Researcher: What is the target, and where does the binder sit?

Modeller: It is a PqqD family protein from an uncultured Eubacterium, possibly just one domain. The site spans exposed strands and neighbouring helices and loops. Every structure and outcome here is computed, with no assay behind it.

Researcher: The target sequence is: MKQTDGYLLRKVAEDYVLVPYGKRTEEVSQLITLSETAAFIYQCAGVADSLDDLVQMVCREYAADAAVVREDVCNVLTVLKTQGVLS

The starting minibinder, our first incumbent, is: MKKKYRNYFGIPPGQAVEEKGEISVVGIKVYESKNGKLTAEEIIERYGKIAEGLKEIKEELIEIFKEEGNEEEVERIKNLLEAFIFSFKAAKN

The predicted pose of the binder on its target:
């Protein structure tokens, strides 16, 4: 999976924001915010070799059941792709 | 040591509506926070923190683009971030 160019991931207190820049400022009308977990998934998606690899990355970082993590990862990836920040 | 798992996606922006000089927030969804979902009170607190953080990011990016000599980008990012900041401040009216 590949992160779309033209976004800066920035931490804001306990949350994250994807700040558009360049041409993205002409295409984006609403700010995308991410929880810490969703931001971690976004970052790992850029380097993971597969969904299973991504799920394992999350399970290594967070205290959660793998089945729960897998469902959540799939949901987050779907939203990120629908929002156009991941391909 | 593993981190605590919070499974909400993000903080939904409020839709600020101004009528007759009053601003209200429309479309805020309440989330339970037991396993990562957020309460309405938690969302409102996060709005304030996100708005303040966006102000800092705006100033930082303006400085970067000014040093690059990109005045067009300075104006675009300033206007966009100001609109984003506004969408997160309405919950405190």
């Amino acid at each position: 999976m590949k992160q779309t160019d033209g976004y800066l991931l920035r931490k804001v207190a306990e949350d994250y924001v994807l700040v558009p820049y360049g041409k993205r400022t002409e295409e984006v009308s609403q700010l995308i915010t991410l929880s810490e977990t969703a931001a971690f998934i976004y970052q790992c998606a850029g380097v993971a070799d597969s969904l299973d690899d991504l799920v394992q990355m999350v399970c290594r970082e967070y205290a959660a059941d793998a089945a729960v993590v897998r469902e959540d990862v799939c949901n987050v990836l779907t939203v990120l792709k629908t929002q156009g920040v991941l391909s | 040591m593993k981190k605590k798992y919070r499974n909400y996606f993000g903080i939904p922006p409020g839709q600020a509506v101004e009528e007759k000089g009053e601003i209200s927030v429309v479309g805020i969804k309440v989330y339970e926070s037991k396993n990562g979902k957020l309460t309405a009170e938690e969302i409102i607190e996060r709005y304030g923190k996100i708005a303040e953080g966006l102000k800092e990011i705006k100033e930082e990016l303006i400085e970067i683009f000014k040093e690059e000599g990109n005045e067009e980008e300075v104006e675009r990012i300033k206007n966009l971030l100001e609109a984003f900041i506004f969408s997160f401040k309405a919950a405190k009216n």

Does changing binder phenylalanine 9 to valine and glycine 10 to phenylalanine reduce affinity?

Modeller: No, predicted affinity increases, and this mutant becomes the incumbent. In the binder's first strand, Val9 keeps target Leu34 but gives up Val76, Val79, Leu80 and a backbone bond to Ser35. Phe10 lies against target Thr33 and bonds to its backbone. The strand may sit better, though neither change is tested alone.

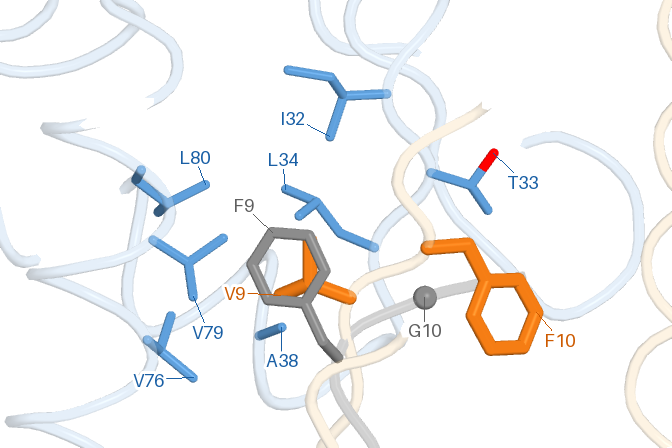
Phenylalanine 9 to valine and glycine 10 to phenylalanine near target Thr33 and Leu34, with old side chains gray, new ones orange and target residues blue. Throughout, dashed lines are the polar contacts of just the one model drawn; a bond that most other predictions lack is treated as absent in the text.

Researcher: How does a mutant with tyrosine 5 to phenylalanine, valine 9 to isoleucine and arginine 76 to serine fare?

Modeller: Far worse in the prediction. Without a hydroxyl, binder loop residue 5 loses its hydrogen bond to target Asp72, and Ser76, in the second helix, largely withdraws from target Thr25 and Glu26. These losses may outweigh Ile9 reaching target Val79 and Leu80.

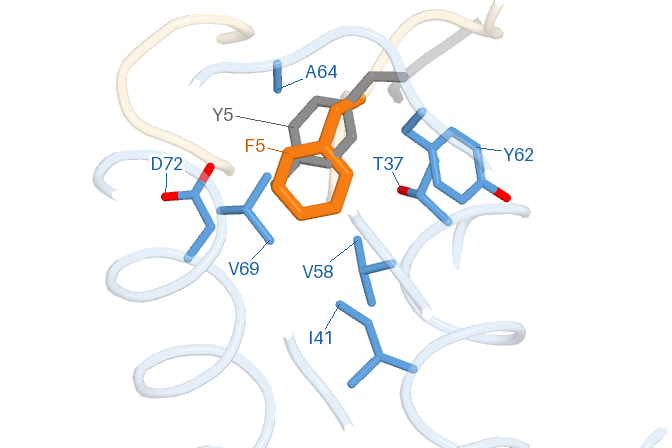
Tyrosine 5 to phenylalanine among target Thr37, Tyr62 and Asp72.

Researcher: Do glycine 53 to lysine and asparagine 70 to aspartate reduce binding?

Modeller: No, predicted binding holds, and the incumbent stays. Lys53 extends from the binder's first helix to target Val12 and Ala13, which glycine hardly reaches, but binder Glu60 loses its salt bridge to target Arg10. Loop position 70 makes no lasting contact either way.

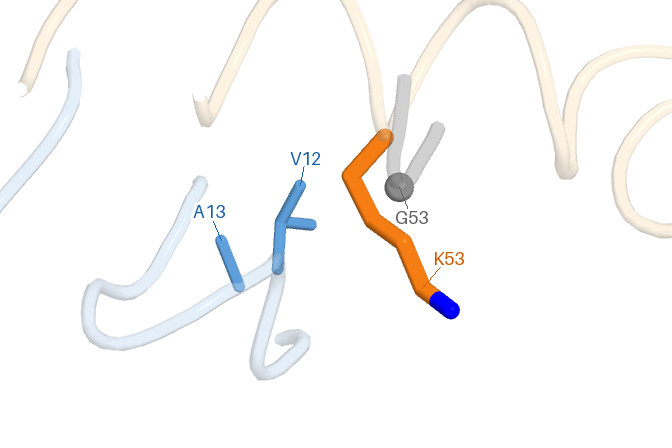
Glycine 53 to lysine beside target Val12 and Ala13.

Researcher: Do lysine 3 to glutamine and tyrosine 31 to phenylalanine lower affinity?

Modeller: No, modelled affinity seems steady, so neither is kept. Gln3 trades salt bridges to target Glu36 and Glu61 for a hydrogen bond to Glu61, preserving the loop's backbone bonds. Strand residue Phe31 still touches target Asp72 and Asn75 without tyrosine's hydrogen bonds, which appear dispensable.

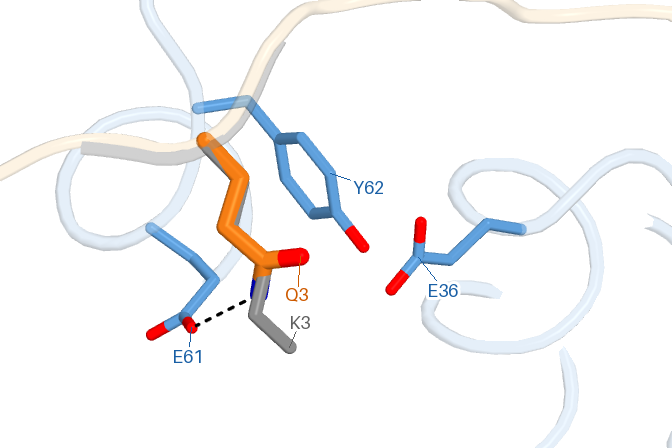
Lysine 3 to glutamine near target Glu36, Glu61 and Tyr62.

Researcher: How do glutamate 60 to arginine, leucine 61 to isoleucine and leucine 81 to tryptophan compare with the incumbent?

Modeller: They are predicted to fare far worse. Both first-helix positions lose target Arg10, and Arg60 replaces a salt bridge partner with a potentially repelling charge. Trp81 gains target Val19 and Leu31, apparently without compensating.

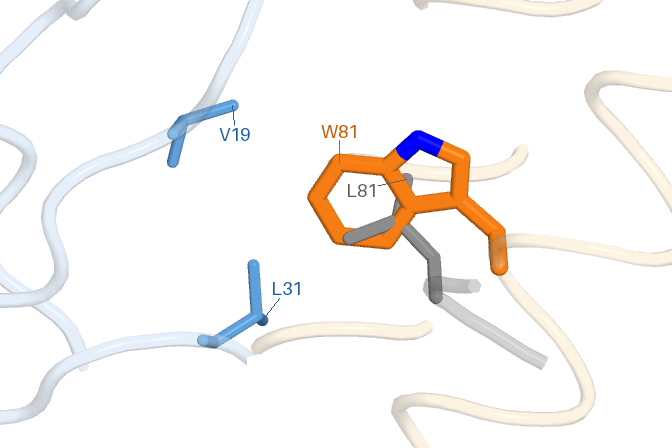
Leucine 81 to tryptophan by target Val19 and Leu31.

Researcher: Is binding reduced by phenylalanine 10 to tyrosine and leucine 80 to tryptophan?

Modeller: Yes, computed binding falls. Tyr10 adds a hydrogen bond to target Asp15, and Trp80, in the second helix, adds one to target Val28's backbone. However, binder Ser33 and Lys34 lose their links to target Asp72 and Glu71, so the extra bulk may shift the fit.

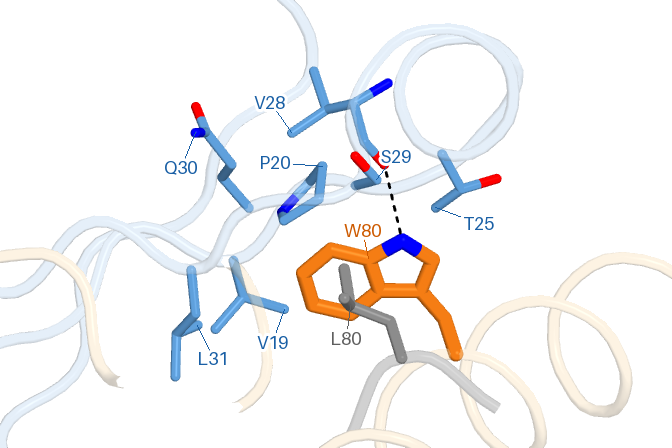
Leucine 80 to tryptophan among target Pro20, Val28 and Leu31.

Researcher: Does affinity drop with serine 33 to threonine, arginine 46 to glutamate and arginine 76 to alanine?

Modeller: Yes, it is predicted to decrease. Loop residue Thr33 touches target Asp72 without serine's hydrogen bond, Glu46 brings negative charge near target Glu14 and Asp15, and Ala76 keeps target Thr25 but loses Glu26. Any could contribute.

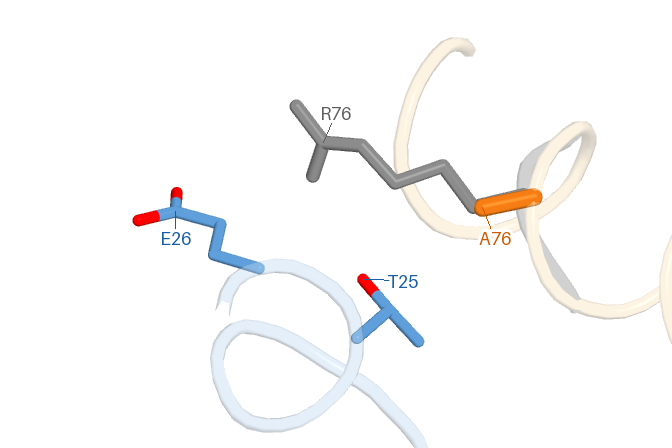
Arginine 76 to alanine by target Thr25 and Glu26.

Researcher: How does the mutant with lysine 2 to tyrosine, arginine 6 to serine and glutamate 68 to lysine fare?

Modeller: About equally in the prediction, so the incumbent stands. Tyr2 keeps target Tyr62 and Ala63 but drops a hydrogen bond to Cys59. Ser6 loses the salt bridge to target Glu14, which binder Lys49 picks up, perhaps compensating. Position 68 touches target Tyr21 with either charge.

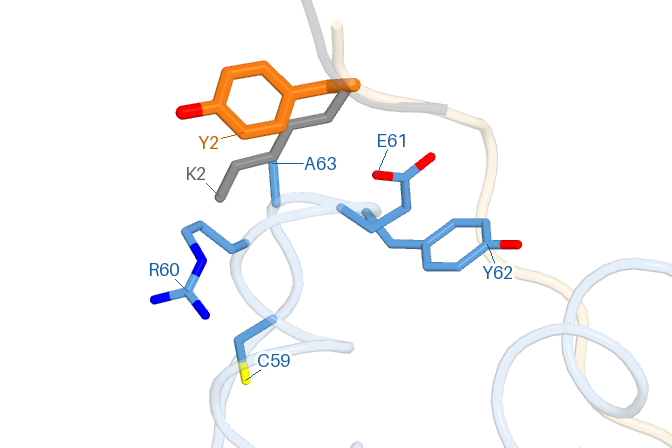
Lysine 2 to tyrosine near target Cys59, Tyr62 and Ala63.

Researcher: Do glutamate 73 to lysine and arginine 76 to serine weaken binding?

Modeller: Yes, predicted binding falls sharply. Lys73 removes a like-charge pairing with target Glu26 but loses target Lys23, while Ser76 scarcely reaches target Thr25. The second helix seems to need its hold on this patch.

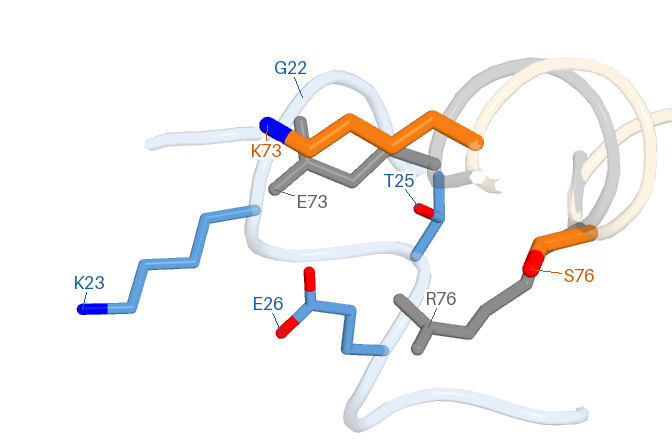
Glutamate 73 to lysine and arginine 76 to serine facing target Gly22, Lys23, Thr25 and Glu26.

Researcher: Do lysine 2 to methionine and glutamate 73 to threonine reduce affinity?

Modeller: Yes, modelled affinity decreases. Met2 retains only target Ala63, binder Lys3 loses its backbone bonds, and the shorter Thr73 only grazes target Gly22. Both regions appear to loosen.

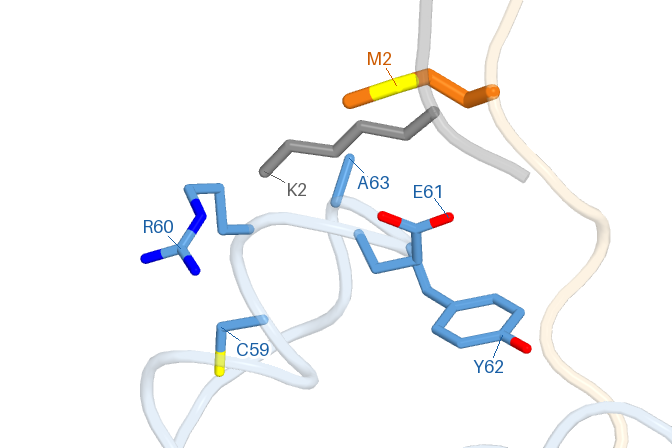
Lysine 2 to methionine near target Cys59, Glu61 and Ala63.

Researcher: How do glycine 53 to lysine, glutamate 63 to lysine and valine 74 to alanine fare together?

Modeller: Better in the prediction, and all enter the incumbent. Lys53 rests against target Val12, while helix positions 63 and 74 make no lasting contact. Binder Pro12 and Glu73 gain hydrogen bonds to target Gln30 and Gly22. Lys53 also appears in an earlier tie, so it cannot simply take the credit.

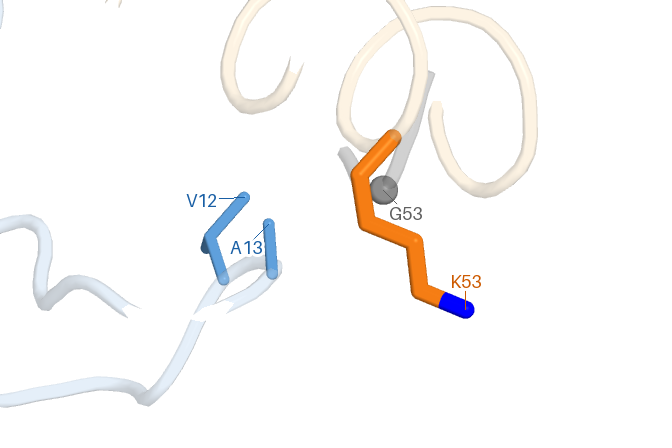
Glycine 53 to lysine near target Val12 and Ala13.

Researcher: Do tyrosine 5 to phenylalanine, glutamate 73 to lysine and arginine 76 to serine reduce binding?

Modeller: Yes, predicted binding drops steeply, and the binder cannot be placed reliably. The replaced side chains hydrogen-bond to target Asp72, Gly22 and Thr25 in the incumbent, where Arg76 also forms a salt bridge with target Glu26. Removing them together plausibly undoes separate anchors.

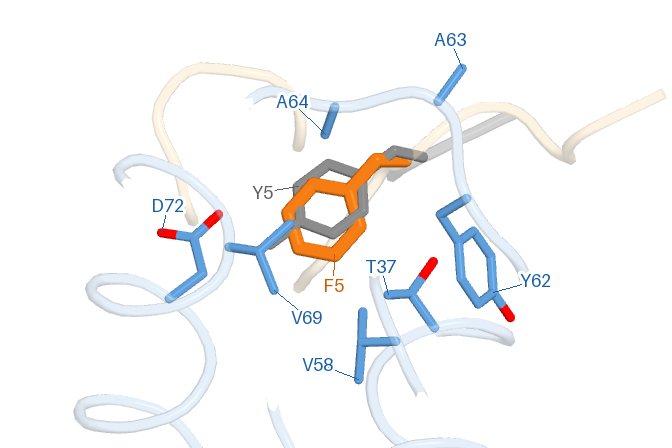
Tyrosine 5 to phenylalanine with target Thr37, Tyr62 and Asp72.

Researcher: Is affinity lower with phenylalanine 10 to tyrosine, isoleucine 11 to valine and phenylalanine 65 to tryptophan?

Modeller: Yes, computed affinity is far lower. Tyr10 keeps the backbone bond to target Thr33, and Trp65, in the first helix, keeps target Val19 and Tyr21. The smaller Val11 loses target Gln83, and binder Pro12 loses its bond to target Gln30. Such modest differences hardly explain the drop.

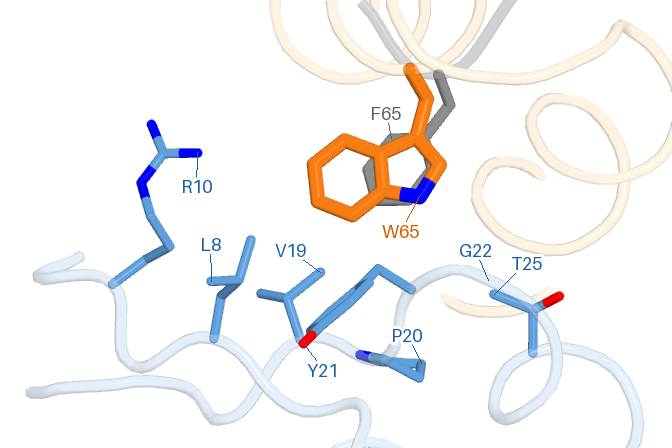
Phenylalanine 65 to tryptophan against target Val19 and Tyr21.

Researcher: How do methionine 1 to glutamine and asparagine 35 to glutamate fare?

Modeller: Better, as modelled, and this mutant becomes the incumbent. Position 1 has no stable contact before or after, and loop residue 35 touches target Val68 either way. The contacts leave the gain unexplained.

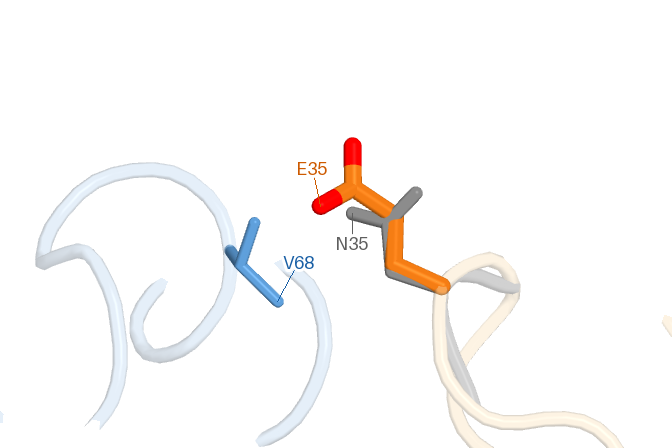
Asparagine 35 to glutamate beside target Val68.

Researcher: Do isoleucine 28 to phenylalanine and isoleucine 57 to valine reduce binding?

Modeller: Yes, the prediction shows a large loss. Strand position 28 stays off the target, and helix position 57 loses only a faint touch on target Arg10. Binder Pro12 lets go of target Gln30 and Leu31, so altered packing within the binder may be responsible.

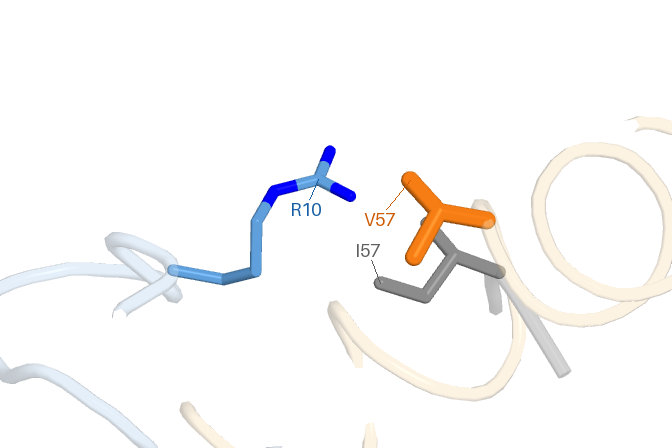
Isoleucine 57 to valine near target Arg10.

Researcher: Do lysine 55 to proline and glutamate 82 to aspartate lower affinity?

Modeller: Yes, predicted affinity falls sharply, although neither position holds the target. Proline lacks the backbone hydrogen a helix needs and may distort the first helix, whose Leu61 and Phe65 lose target Arg10 and Val19.

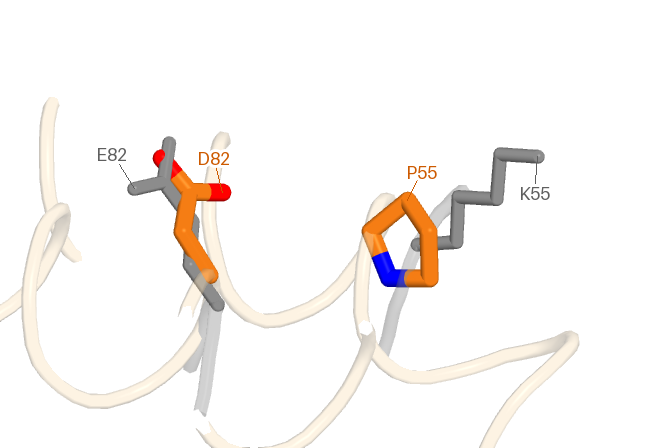
Lysine 55 to proline and glutamate 82 to aspartate, with the old binder laid onto the new pose and no target residue close enough to draw.

Researcher: How do leucine 54 to phenylalanine, leucine 61 to aspartate and phenylalanine 84 to glutamine fare?

Modeller: Far worse in the prediction, with no trustworthy placement. In the incumbent, Leu54 meets target Val12, Leu61 meets target Arg10, and Phe84 covers target Leu31 and Thr33. Enlarging one and making the others polar probably disrupts the helices' hydrophobic face.

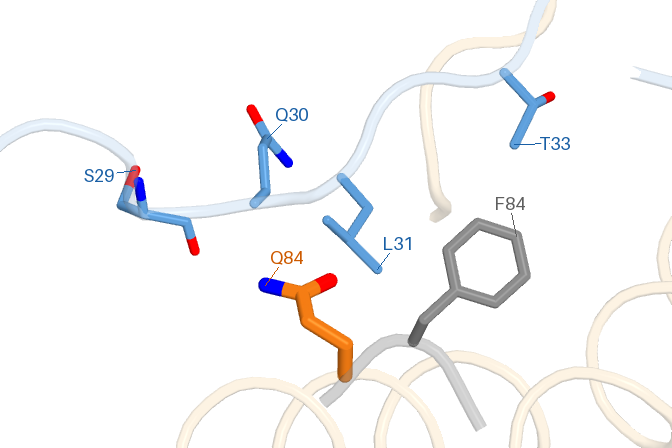
Phenylalanine 84 to glutamine, with the mutant laid onto the earlier design's pose near target Leu31 and Thr33.

Researcher: Which design is best overall?

Modeller: The incumbent carrying Gln1, Val9, Phe10, Glu35, Lys53, Lys63 and Ala74. It is predicted to bind far better than the start, with a confidently modelled interface: QKKKYRNYVFIPPGQAVEEKGEISVVGIKVYESKEGKLTAEEIIERYGKIAEKLKEIKEELIKIFKEEGNEEEAERIKNLLEAFIFSFKAAKN

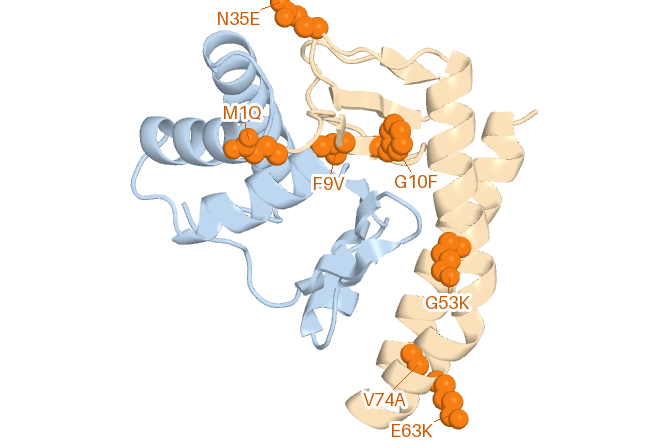
The final complex, with the target pale blue, the binder pale orange and side chains that differ from the start as orange spheres.

Researcher: What does this target want from a binder?

Modeller: The predictions favor a strand, binder residues 8 to 10, pairing with the backbone of target Thr33 and Ser35, with compact Val9 and aromatic Phe10. They favor hydroxyls at binder Tyr5 and Ser33 for target Asp72, and the long polar Glu73 and Arg76 against target Gly22, Thr25 and Glu26. Hydrophobic binder Leu54, Leu61, Phe65, Leu80 and Phe84 cover the target's strands and adjoining loops, while binder positions 3, 31 and 68 seem more tolerant.

They disfavor shortening Arg76, placing like charges near target Arg10 or Asp15, making the hydrophobic face bulkier or polar, and putting proline mid-helix. Since every mutant combines changes, each single-position preference remains an inference.